Binder design against a helical surface of an Acidobacteriota PCRF domain-containing protein

A protein surface that mixes exposed hydrocarbon with charge asks two things of a binder: to cover the nonpolar groups, and to do so without burying charges unpaired. The helical site studied here, on a PCRF domain-containing protein from an Acidobacteriota bacterium, posed this problem, with tryptophan, leucine, proline and valine lying among acidic and basic side chains. All structures and binding effects described here were computed, and none was measured.

Target sequence: MATKTAPTLETVERLFDEIDEWYSRVHKIRQKLARLKRGSEAYLDVLPDLWVEADVLKRKVEVAADALNEFEEALPDGD

Starting design, an 89-residue minibinder: SEEVLRRIEEAAEAGDARRVLEILRENGLEEPVAELFRGAYAGLPRAQEFLSALLAGELSEELANSLEARRFMNAVVKYVRSNLEADRR

The predicted pose of the binder on its target:
């Protein structure tokens, strides 16, 4: 008596691919900040990029982890 | 939505931080954007002064044309654009 359909393996895999993509975005921004003088105008102009992309990444990880859990719960155990 | 992003980009191009805030409020985005700005610039009292004045409706002409106003509008555009991209994926 499920109230909704469990995600497919394909859906879970796509959600994790999105994590990889957003991690790459965050990583590139961290590399950029590492080359800038802390507190400089350029550094301060880039900081919101890190905050925004990290916040998006956090939410994507949450969605993917929930989808993975639902997928695994829907698997037959052979019982 | 794309419409919200376009409206914000237009207001930011015009340098109108009050209009940007108005659009954020209409769309329930004020709180997350204020949190972003406070966090990103936590060590900069002038940025916090700008945000406080903007939210209170007490933004002077000098603050409205400040570097902090530009940073605020840039942060909003980045926030809205990135969230739109994330939702559409």
């Amino acid at each position: 008596m499920a109230t909704k359909t469990a995600p497919t393996l394909e859906t879970v895999e796509r959600l994790f691919d999105e994590i990889d993509e957003w991690y790459s975005r965050v990583h590139k921004i961290r590399q950029k900040l590492a080359r800038l003088k802390r507190g400089s105008e350029a550094y301060l102009d880039v900081l919101p990029d890190l905050w925004v992309e990290a916040d998006v990444l956090k939410r994507k990880v949450e969605v993917a982890a929930d989808a993975l859990n639902e997928f695994e719960e829907a698997l037959p155990d052979g019982d | 939505s794309e419409e919200v992003l376009r409206r914000i980009e237009e207001a930011a191009e015009a340098g109108d931080a009050r209009r940007v805030l108005e659009i954020l409020r209409e769309n329930g985005l004020e709180e997350p954007v204020a949190e972003l700005f406070r966090g990103a610039y936590a060590g900069l009292p002038r940025a916090q002064e700008f945000l406080s004045a903007l939210l209170a409706g007490e933004l002077s002409e000098e603050l409205a044309n400040s570097l902090e106003a530009r940073r605020f509008m840039n942060a909003v555009v980045k926030y809205v654009r990135s969230n739109l991209e994330a939702d559409r994926r």

A script chose the replacements, which were always in the binder. Each trial was built on and compared with the running best, initially the starting design, and was carried forward only where stated.

Trial 1. The replacement p.Lys78Glu reversed a charge in binder helix 6, where the lysine had formed a salt bridge with target Asp49 and a hydrogen bond to the backbone of target Asp45. Predicted binding was reduced, and no reliable complex emerged. A carboxylate would probably be repelled by this acidic patch.

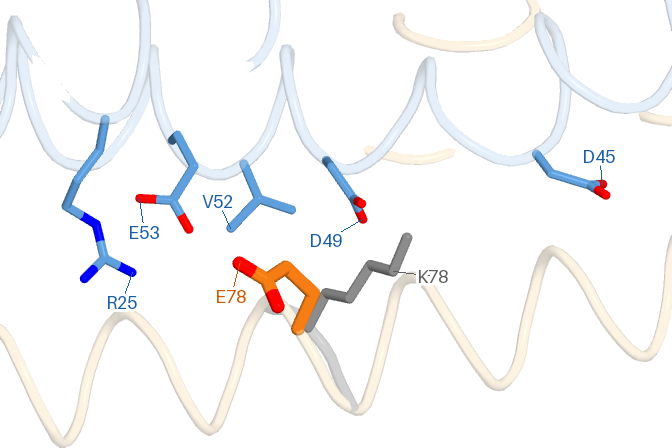
Replacement p.Lys78Glu near target Asp45, Asp49 and Glu53, with the old side chain gray, the new one orange and target residues blue. Each close-up shows one of several predicted models, with close polar atoms joined by dashes; the text goes by what most predictions agree on, which may be fewer bonds.

Trial 2. Binder Leu44, a loop residue resting against the target's own Leu44, underwent p.Leu44Lys. This was predicted to weaken binding greatly. The binder's position became uncertain, plausibly because a charged group was a poor partner for leucine.

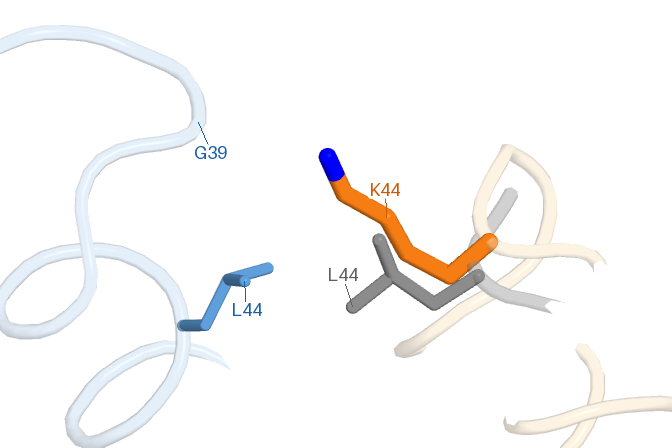
Replacement p.Leu44Lys beside target Gly39 and Leu44.

Trial 3. The combination p.Gly39Val + p.Tyr41Phe + p.Leu67Met + p.Tyr79Phe altered helices 3 and 6. Gly39 and Leu67 had only grazed target Trp51 and Glu41, respectively. Tyr41 had lain against target Leu44 and Pro48, hydrogen-bonding to the former's backbone, and Tyr79 had covered target Val52. The variant was much less likely to bind, by the model, and had no dependable placement. Crowding at position 39 or the loss of a tyrosine hydroxyl might have contributed, but the effects could not be separated.

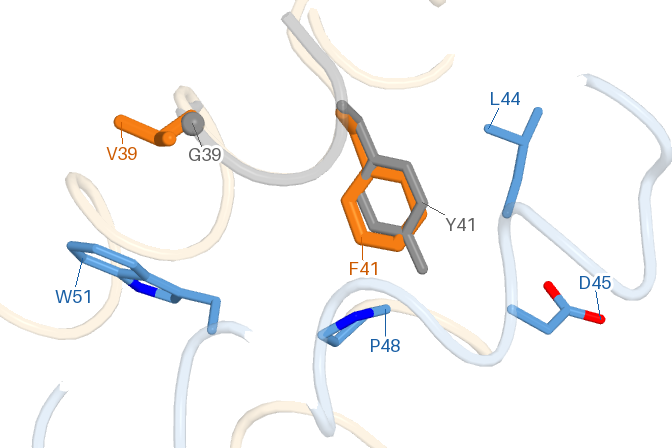
Replacements p.Tyr41Phe + p.Gly39Val near target Leu44, Pro48 and Trp51.

Trial 4. In helix 3, p.Tyr41Pro removed the ring that met target Leu44 and Pro48. It was predicted to impair binding severely, leaving the complex unresolved. Proline offers far less surface and lacks a backbone amide hydrogen, so it may have both cost packing and distorted the helix.

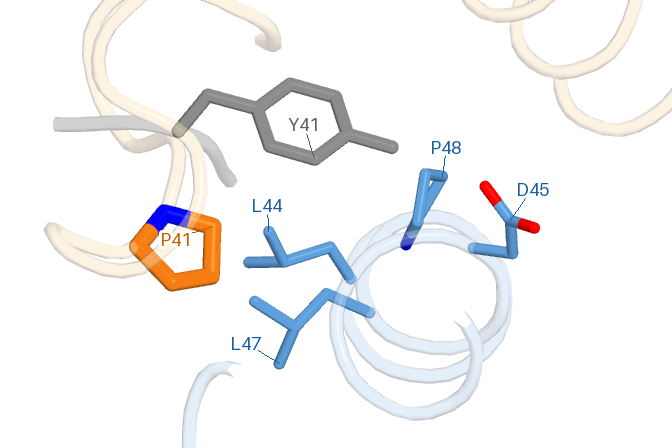
Replacement p.Tyr41Pro, laid onto the earlier design's pose, near target Leu44, Leu47 and Pro48.

Trial 5. The ring over target Val52 gave way to a short amide in p.Tyr79Asn. Predicted binding fell sharply, and no trustworthy arrangement was found. Asparagine was probably too small and polar to shield the valine.

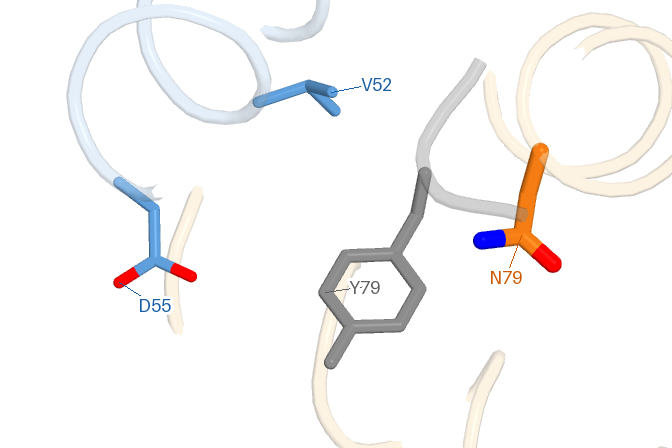
Replacement p.Tyr79Asn near target Val52 and Asp55.

Trial 6. The set p.Glu35Lys + p.Arg70Leu + p.Arg71Met + p.Glu85Asp changed charged residues. Glu35 had no steady partner, both arginines formed salt bridges with target Asp45, Arg71 also touched target Leu44, and Glu85 paired with target Arg25. The set was predicted to be very harmful, and the binder could not be placed with confidence. Leaving Asp45 without its countercharges was a plausible cause, though no replacement was isolated.

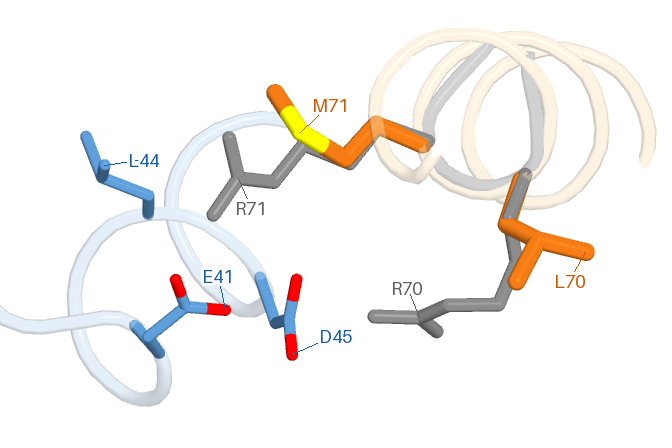
Replacements p.Arg71Met + p.Arg70Leu, laid onto the earlier design's pose, near target Glu41, Leu44 and Asp45.

Trial 7. Late in helix 6, p.Glu85Asn shortened and neutralized the partner of target Arg25. This was predicted to weaken binding. The geometry was uncertain, but an amide could not have reproduced the salt bridge, which likely accounted for the loss.

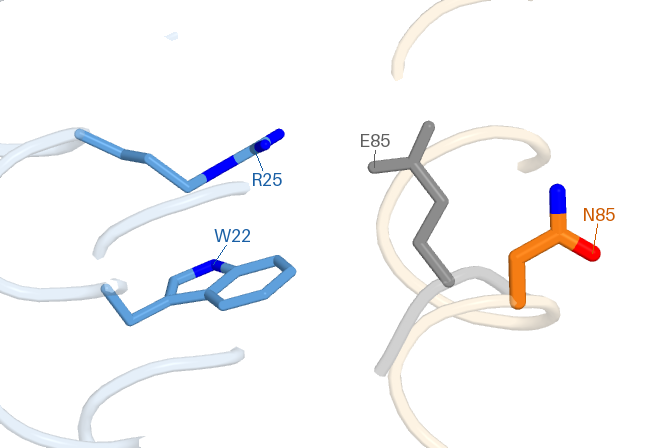
Replacement p.Glu85Asn near target Trp22 and Arg25.

Trial 8. With p.Tyr79His, a smaller aromatic ring took the place of the one on target Val52. Predicted binding was greatly reduced, with no settled binding mode. Aromaticity alone seemed insufficient, perhaps because imidazole is more polar and covers less.

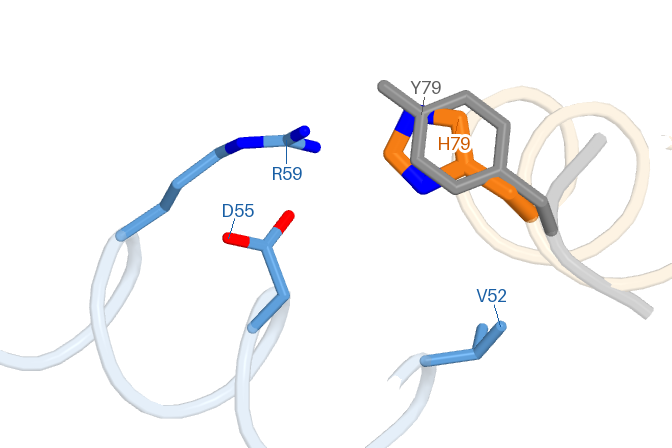
Replacement p.Tyr79His near target Val52, Asp55 and Arg59.

Trial 9. In helix 6, p.Asn83Ile exchanged an amide hydrogen-bonded to target Arg59 for branched hydrocarbon. The variant was far less likely to bind, by the model, and its orientation was in doubt. Isoleucine presumably left the guanidinium group without an acceptor.

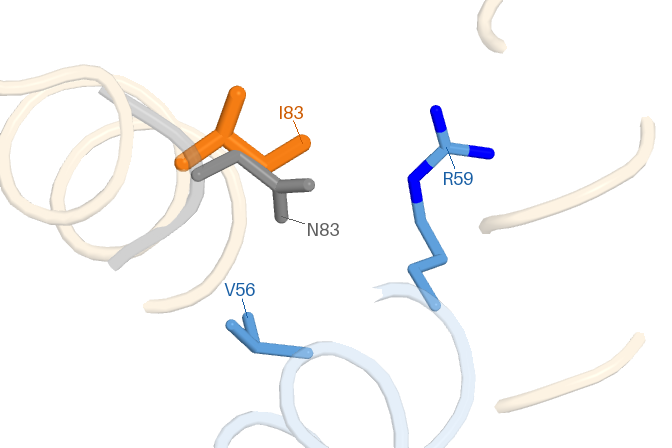
Replacement p.Asn83Ile near target Val56 and Arg59.

Trial 10. The replacement p.Tyr79Arg substituted a long cation for the ring contacting target Val52. It was predicted to impair binding strongly, and no convincing complex formed. Together with the asparagine and histidine variants, this suggested a need for a broad, largely nonpolar face.

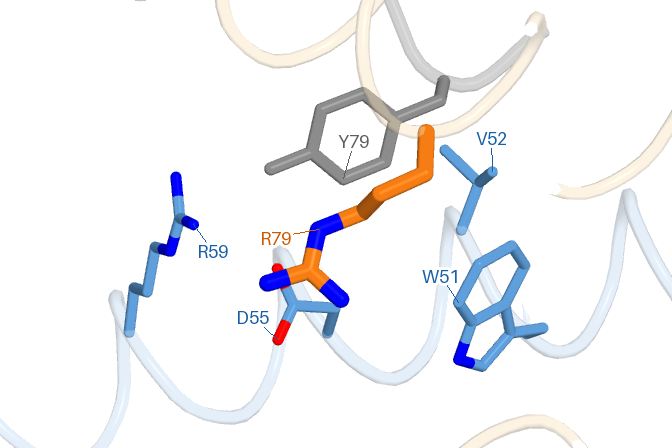
Replacement p.Tyr79Arg near target Val52, Asp55 and Arg59.

Trial 11. The combination p.Leu44Gly + p.Leu67Phe + p.Lys78Tyr + p.Arg89His changed residues that had contacted target Leu44, Glu41 (faintly), Asp45 and Asp49, and Glu18, in that order. Predicted binding was reduced, and the interface was poorly defined. Glycine would have removed the leucine-to-leucine packing, but no single replacement could be blamed.

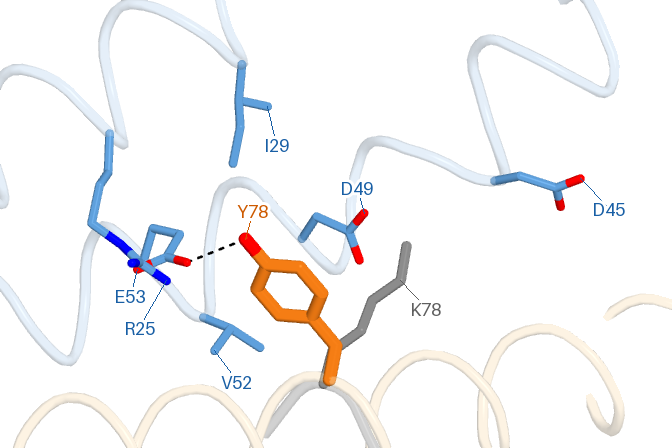
Replacement p.Lys78Tyr near target Asp49, Val52 and Glu53.

Trial 12. In helix 6, p.Leu67Asn altered a residue that only brushed target Glu41. It was predicted to strengthen binding and entered the running best. Asparagine touched Glu41 just as lightly, so the contacts did not explain the gain, although a polar group may suit this exposed edge.

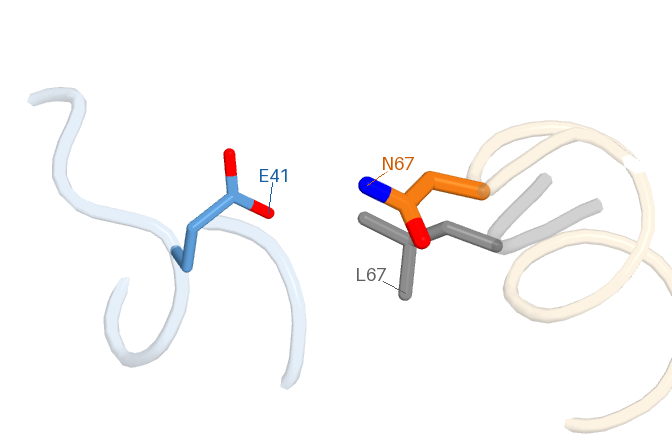
Replacement p.Leu67Asn beside target Glu41.

Trial 13. The replacement p.Lys78Arg kept the positive charge that paired with target Asp49. Predicted binding was improved, and this variant became the running best. Arginine formed salt bridges with both target Asp49 and Glu53 and packed against target Val52, while binder Ala40 gained contact with target Pro48. This wider reach apparently outweighed the nearby like charge of target Arg25.

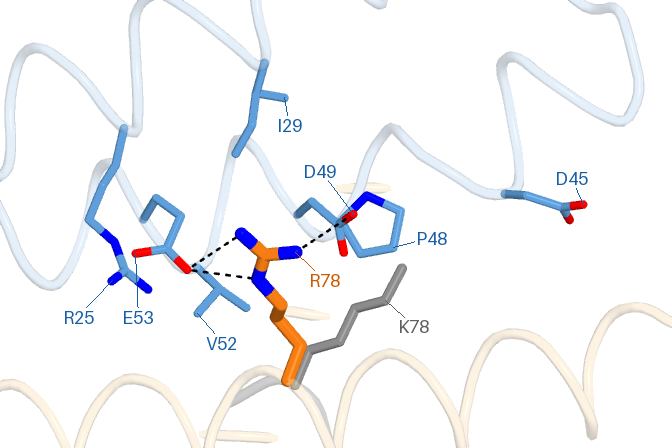
Replacement p.Lys78Arg among target Arg25, Asp49, Val52 and Glu53.

Trial 14. A helix 6 hydroxyl hydrogen-bonded to target Glu53 became an amide in p.Ser82Asn. This was predicted to be very harmful, and the binder had no secure position. Asparagine can also donate hydrogen bonds, so its extra bulk or different geometry was the likelier difficulty.

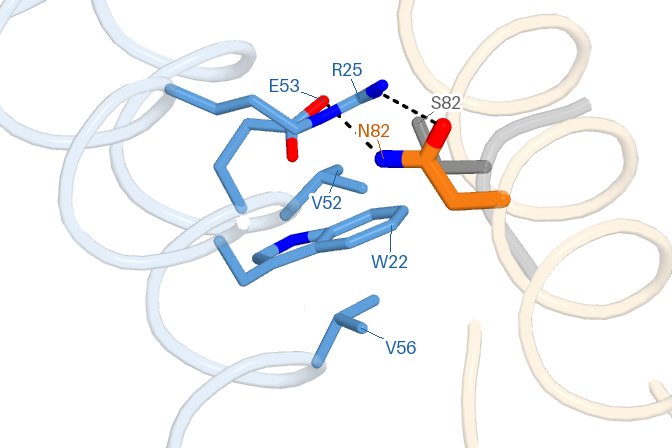
Replacement p.Ser82Asn near target Trp22, Glu53 and Val56.

Trial 15. The replacement p.Tyr41Phe removed the hydroxyl from a residue that now packed against target Leu44, Leu47 and Pro48 and hydrogen-bonded to the Leu44 backbone. Predicted binding was essentially unchanged, and the tyrosine was retained. Phenylalanine kept only the Pro48 contact, and binder Ala40 lost its own contact with that proline, while binder Arg71 gained a hydrogen bond to the backbone of target Glu41. The hydroxyl thus appeared dispensable, possibly through compensation.

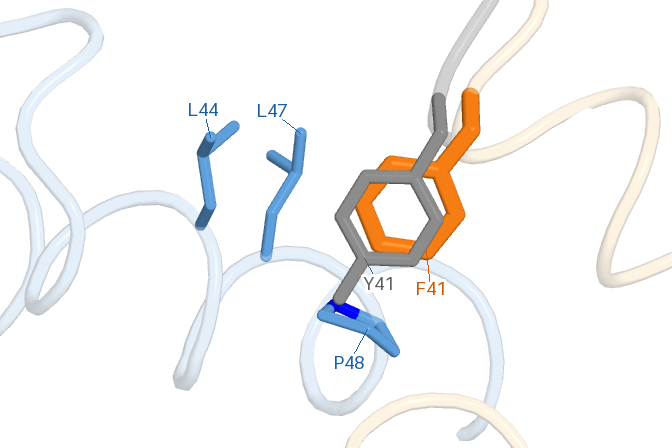
Replacement p.Tyr41Phe near target Leu44, Leu47 and Pro48.

Trial 16. With p.Arg78Gln, a neutral amide succeeded the residue that spanned target Asp49, Val52 and Glu53. The change was predicted to weaken binding. Glutamine still touched Val52 and hydrogen-bonded to Glu53, but missed Asp49 and formed no salt bridge. It seemingly supplied neither the charge nor the coverage of arginine.

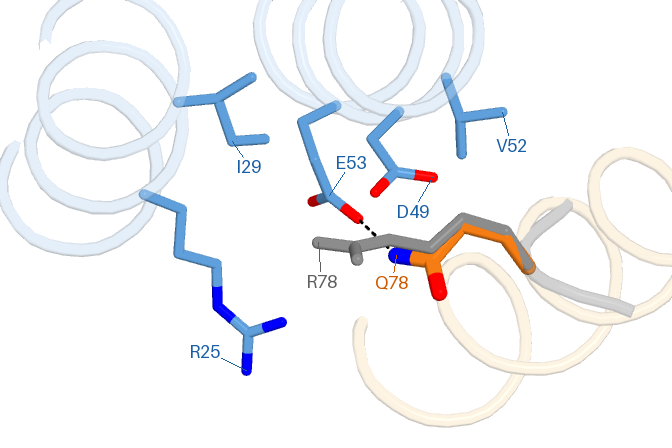
Replacement p.Arg78Gln near target Asp49, Val52 and Glu53.

Trial 17. The set p.Arg7Gln + p.Leu36Met + p.Arg78Tyr + p.Arg89Gln extended across the binder. Arg7, in helix 1, had no steady partner, and Leu36, in helix 3, lay against target Trp51 and Val52. Arg78 bridged target Asp49 and Glu53, while terminal Arg89 paired with target Glu21 but sat close to target Lys60. The set was predicted to improve binding and became the running best. Gln7 stayed clear of the target, and Met36 preserved the leucine's contacts. Tyr78 covered target Asp49, Val52 and Glu53, hydrogen-bonding to the last. Gln89 packed against target Glu18 and Trp22 and hydrogen-bonded to both Glu21 and Lys60. Relief of repulsion from target Arg25 and Lys60 may have helped, although credit belonged to the set as a whole.

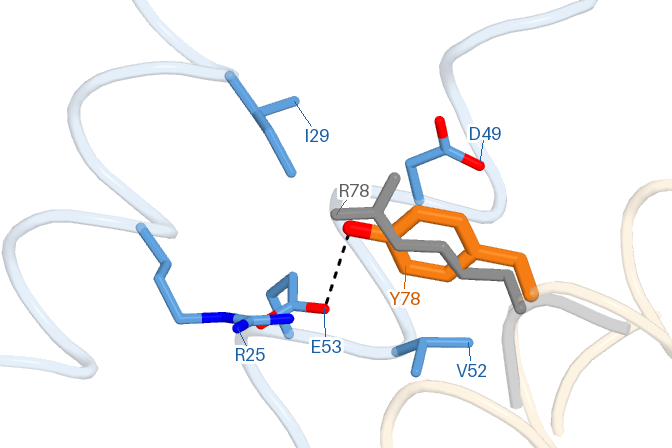
Replacement p.Arg78Tyr among target Arg25, Asp49, Val52 and Glu53.

Trial 18. The ring lying against target Leu44, Leu47 and Pro48 was enlarged by p.Tyr41Trp. Predicted binding was greatly reduced. Tryptophan retained only Pro48 and lost the backbone hydrogen bond, while binder Ala40 left Pro48 and binder Arg71 packed against target Asp45. Phenylalanine had shed the same contacts harmlessly, so those losses were not a sufficient explanation, and the indole may simply have fitted poorly.

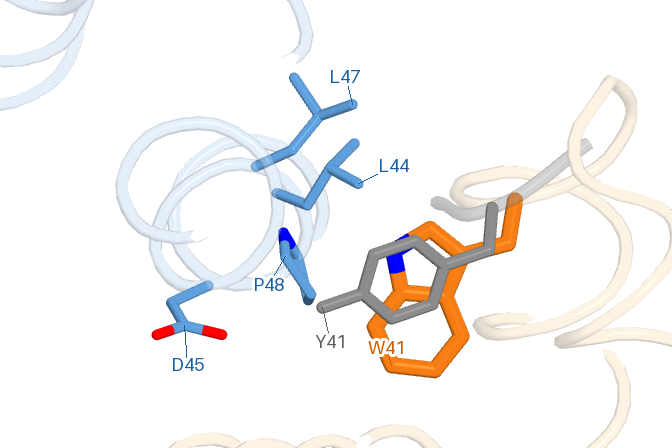
Replacement p.Tyr41Trp near target Leu44, Leu47 and Pro48.

Trial 19. The combination p.Gly39Val + p.Tyr41Ser + p.Ser82Asn + p.Ala86Gln enlarged small residues adjoining target Trp51 (Gly39), Glu53 (Ser82) and Trp22 (Ala86), and removed the ring on target Leu44, Leu47 and Pro48. It was predicted to impair binding severely, and no credible complex was obtained. Asn82 had already been damaging alone in the predictions, so the share of the others remained unknown.

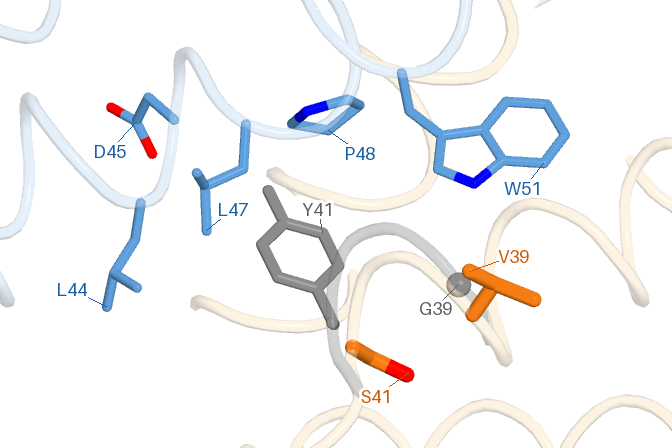
Replacements p.Tyr41Ser + p.Gly39Val, laid onto the earlier design's pose, near target Leu44, Pro48 and Trp51.

The best design overall came from trial 17 and differed from the start by p.Arg7Gln + p.Leu36Met + p.Leu67Asn + p.Lys78Tyr + p.Arg89Gln. Its predicted binding was far better than that of the starting design, and its interface was modelled with confidence.

Final design: SEEVLRQIEEAAEAGDARRVLEILRENGLEEPVAEMFRGAYAGLPRAQEFLSALLAGELSEELANSNEARRFMNAVVYYVRSNLEADRQ

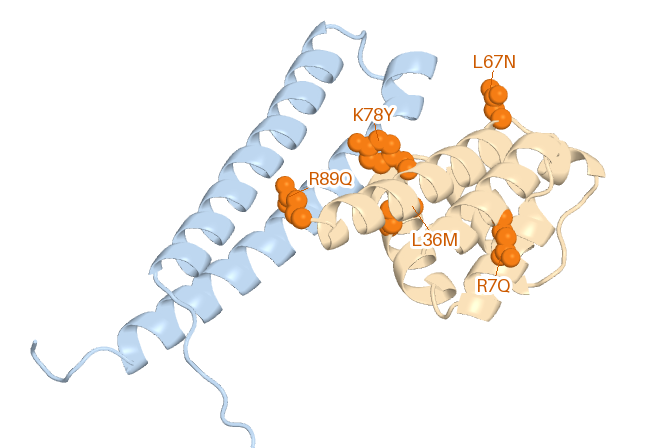
The final complex, with the target pale blue, the binder pale orange and side chains differing from the start as orange spheres.

For the target's nonpolar stretch of Leu44, Leu47, Pro48, Trp51 and Val52, the predictions favored well-fitted cover: leucine at binder position 44, tyrosine or phenylalanine at 41 and tyrosine at 79, supported by binder Met36, Ala40 and Ala75. Around it they favored matched polar partners, with binder Ser82 at target Glu53, Asn83 at target Arg59 and Glu85 at target Arg25. Binder Arg70 and Arg71 paired with target Asp45, although they were tested only within a group. Position 78 favored a large side chain spanning target Asp49, Val52 and Glu53, either arginine or, with its accompanying replacements, tyrosine. At the margins, the preferred design carried neutral amides at 67 and 89. The predictions argued against an acid at 78, lysine at 44, proline or tryptophan at 41, more polar residues at 79, asparagine at 82, and loss of the partners of target Arg25 and Arg59.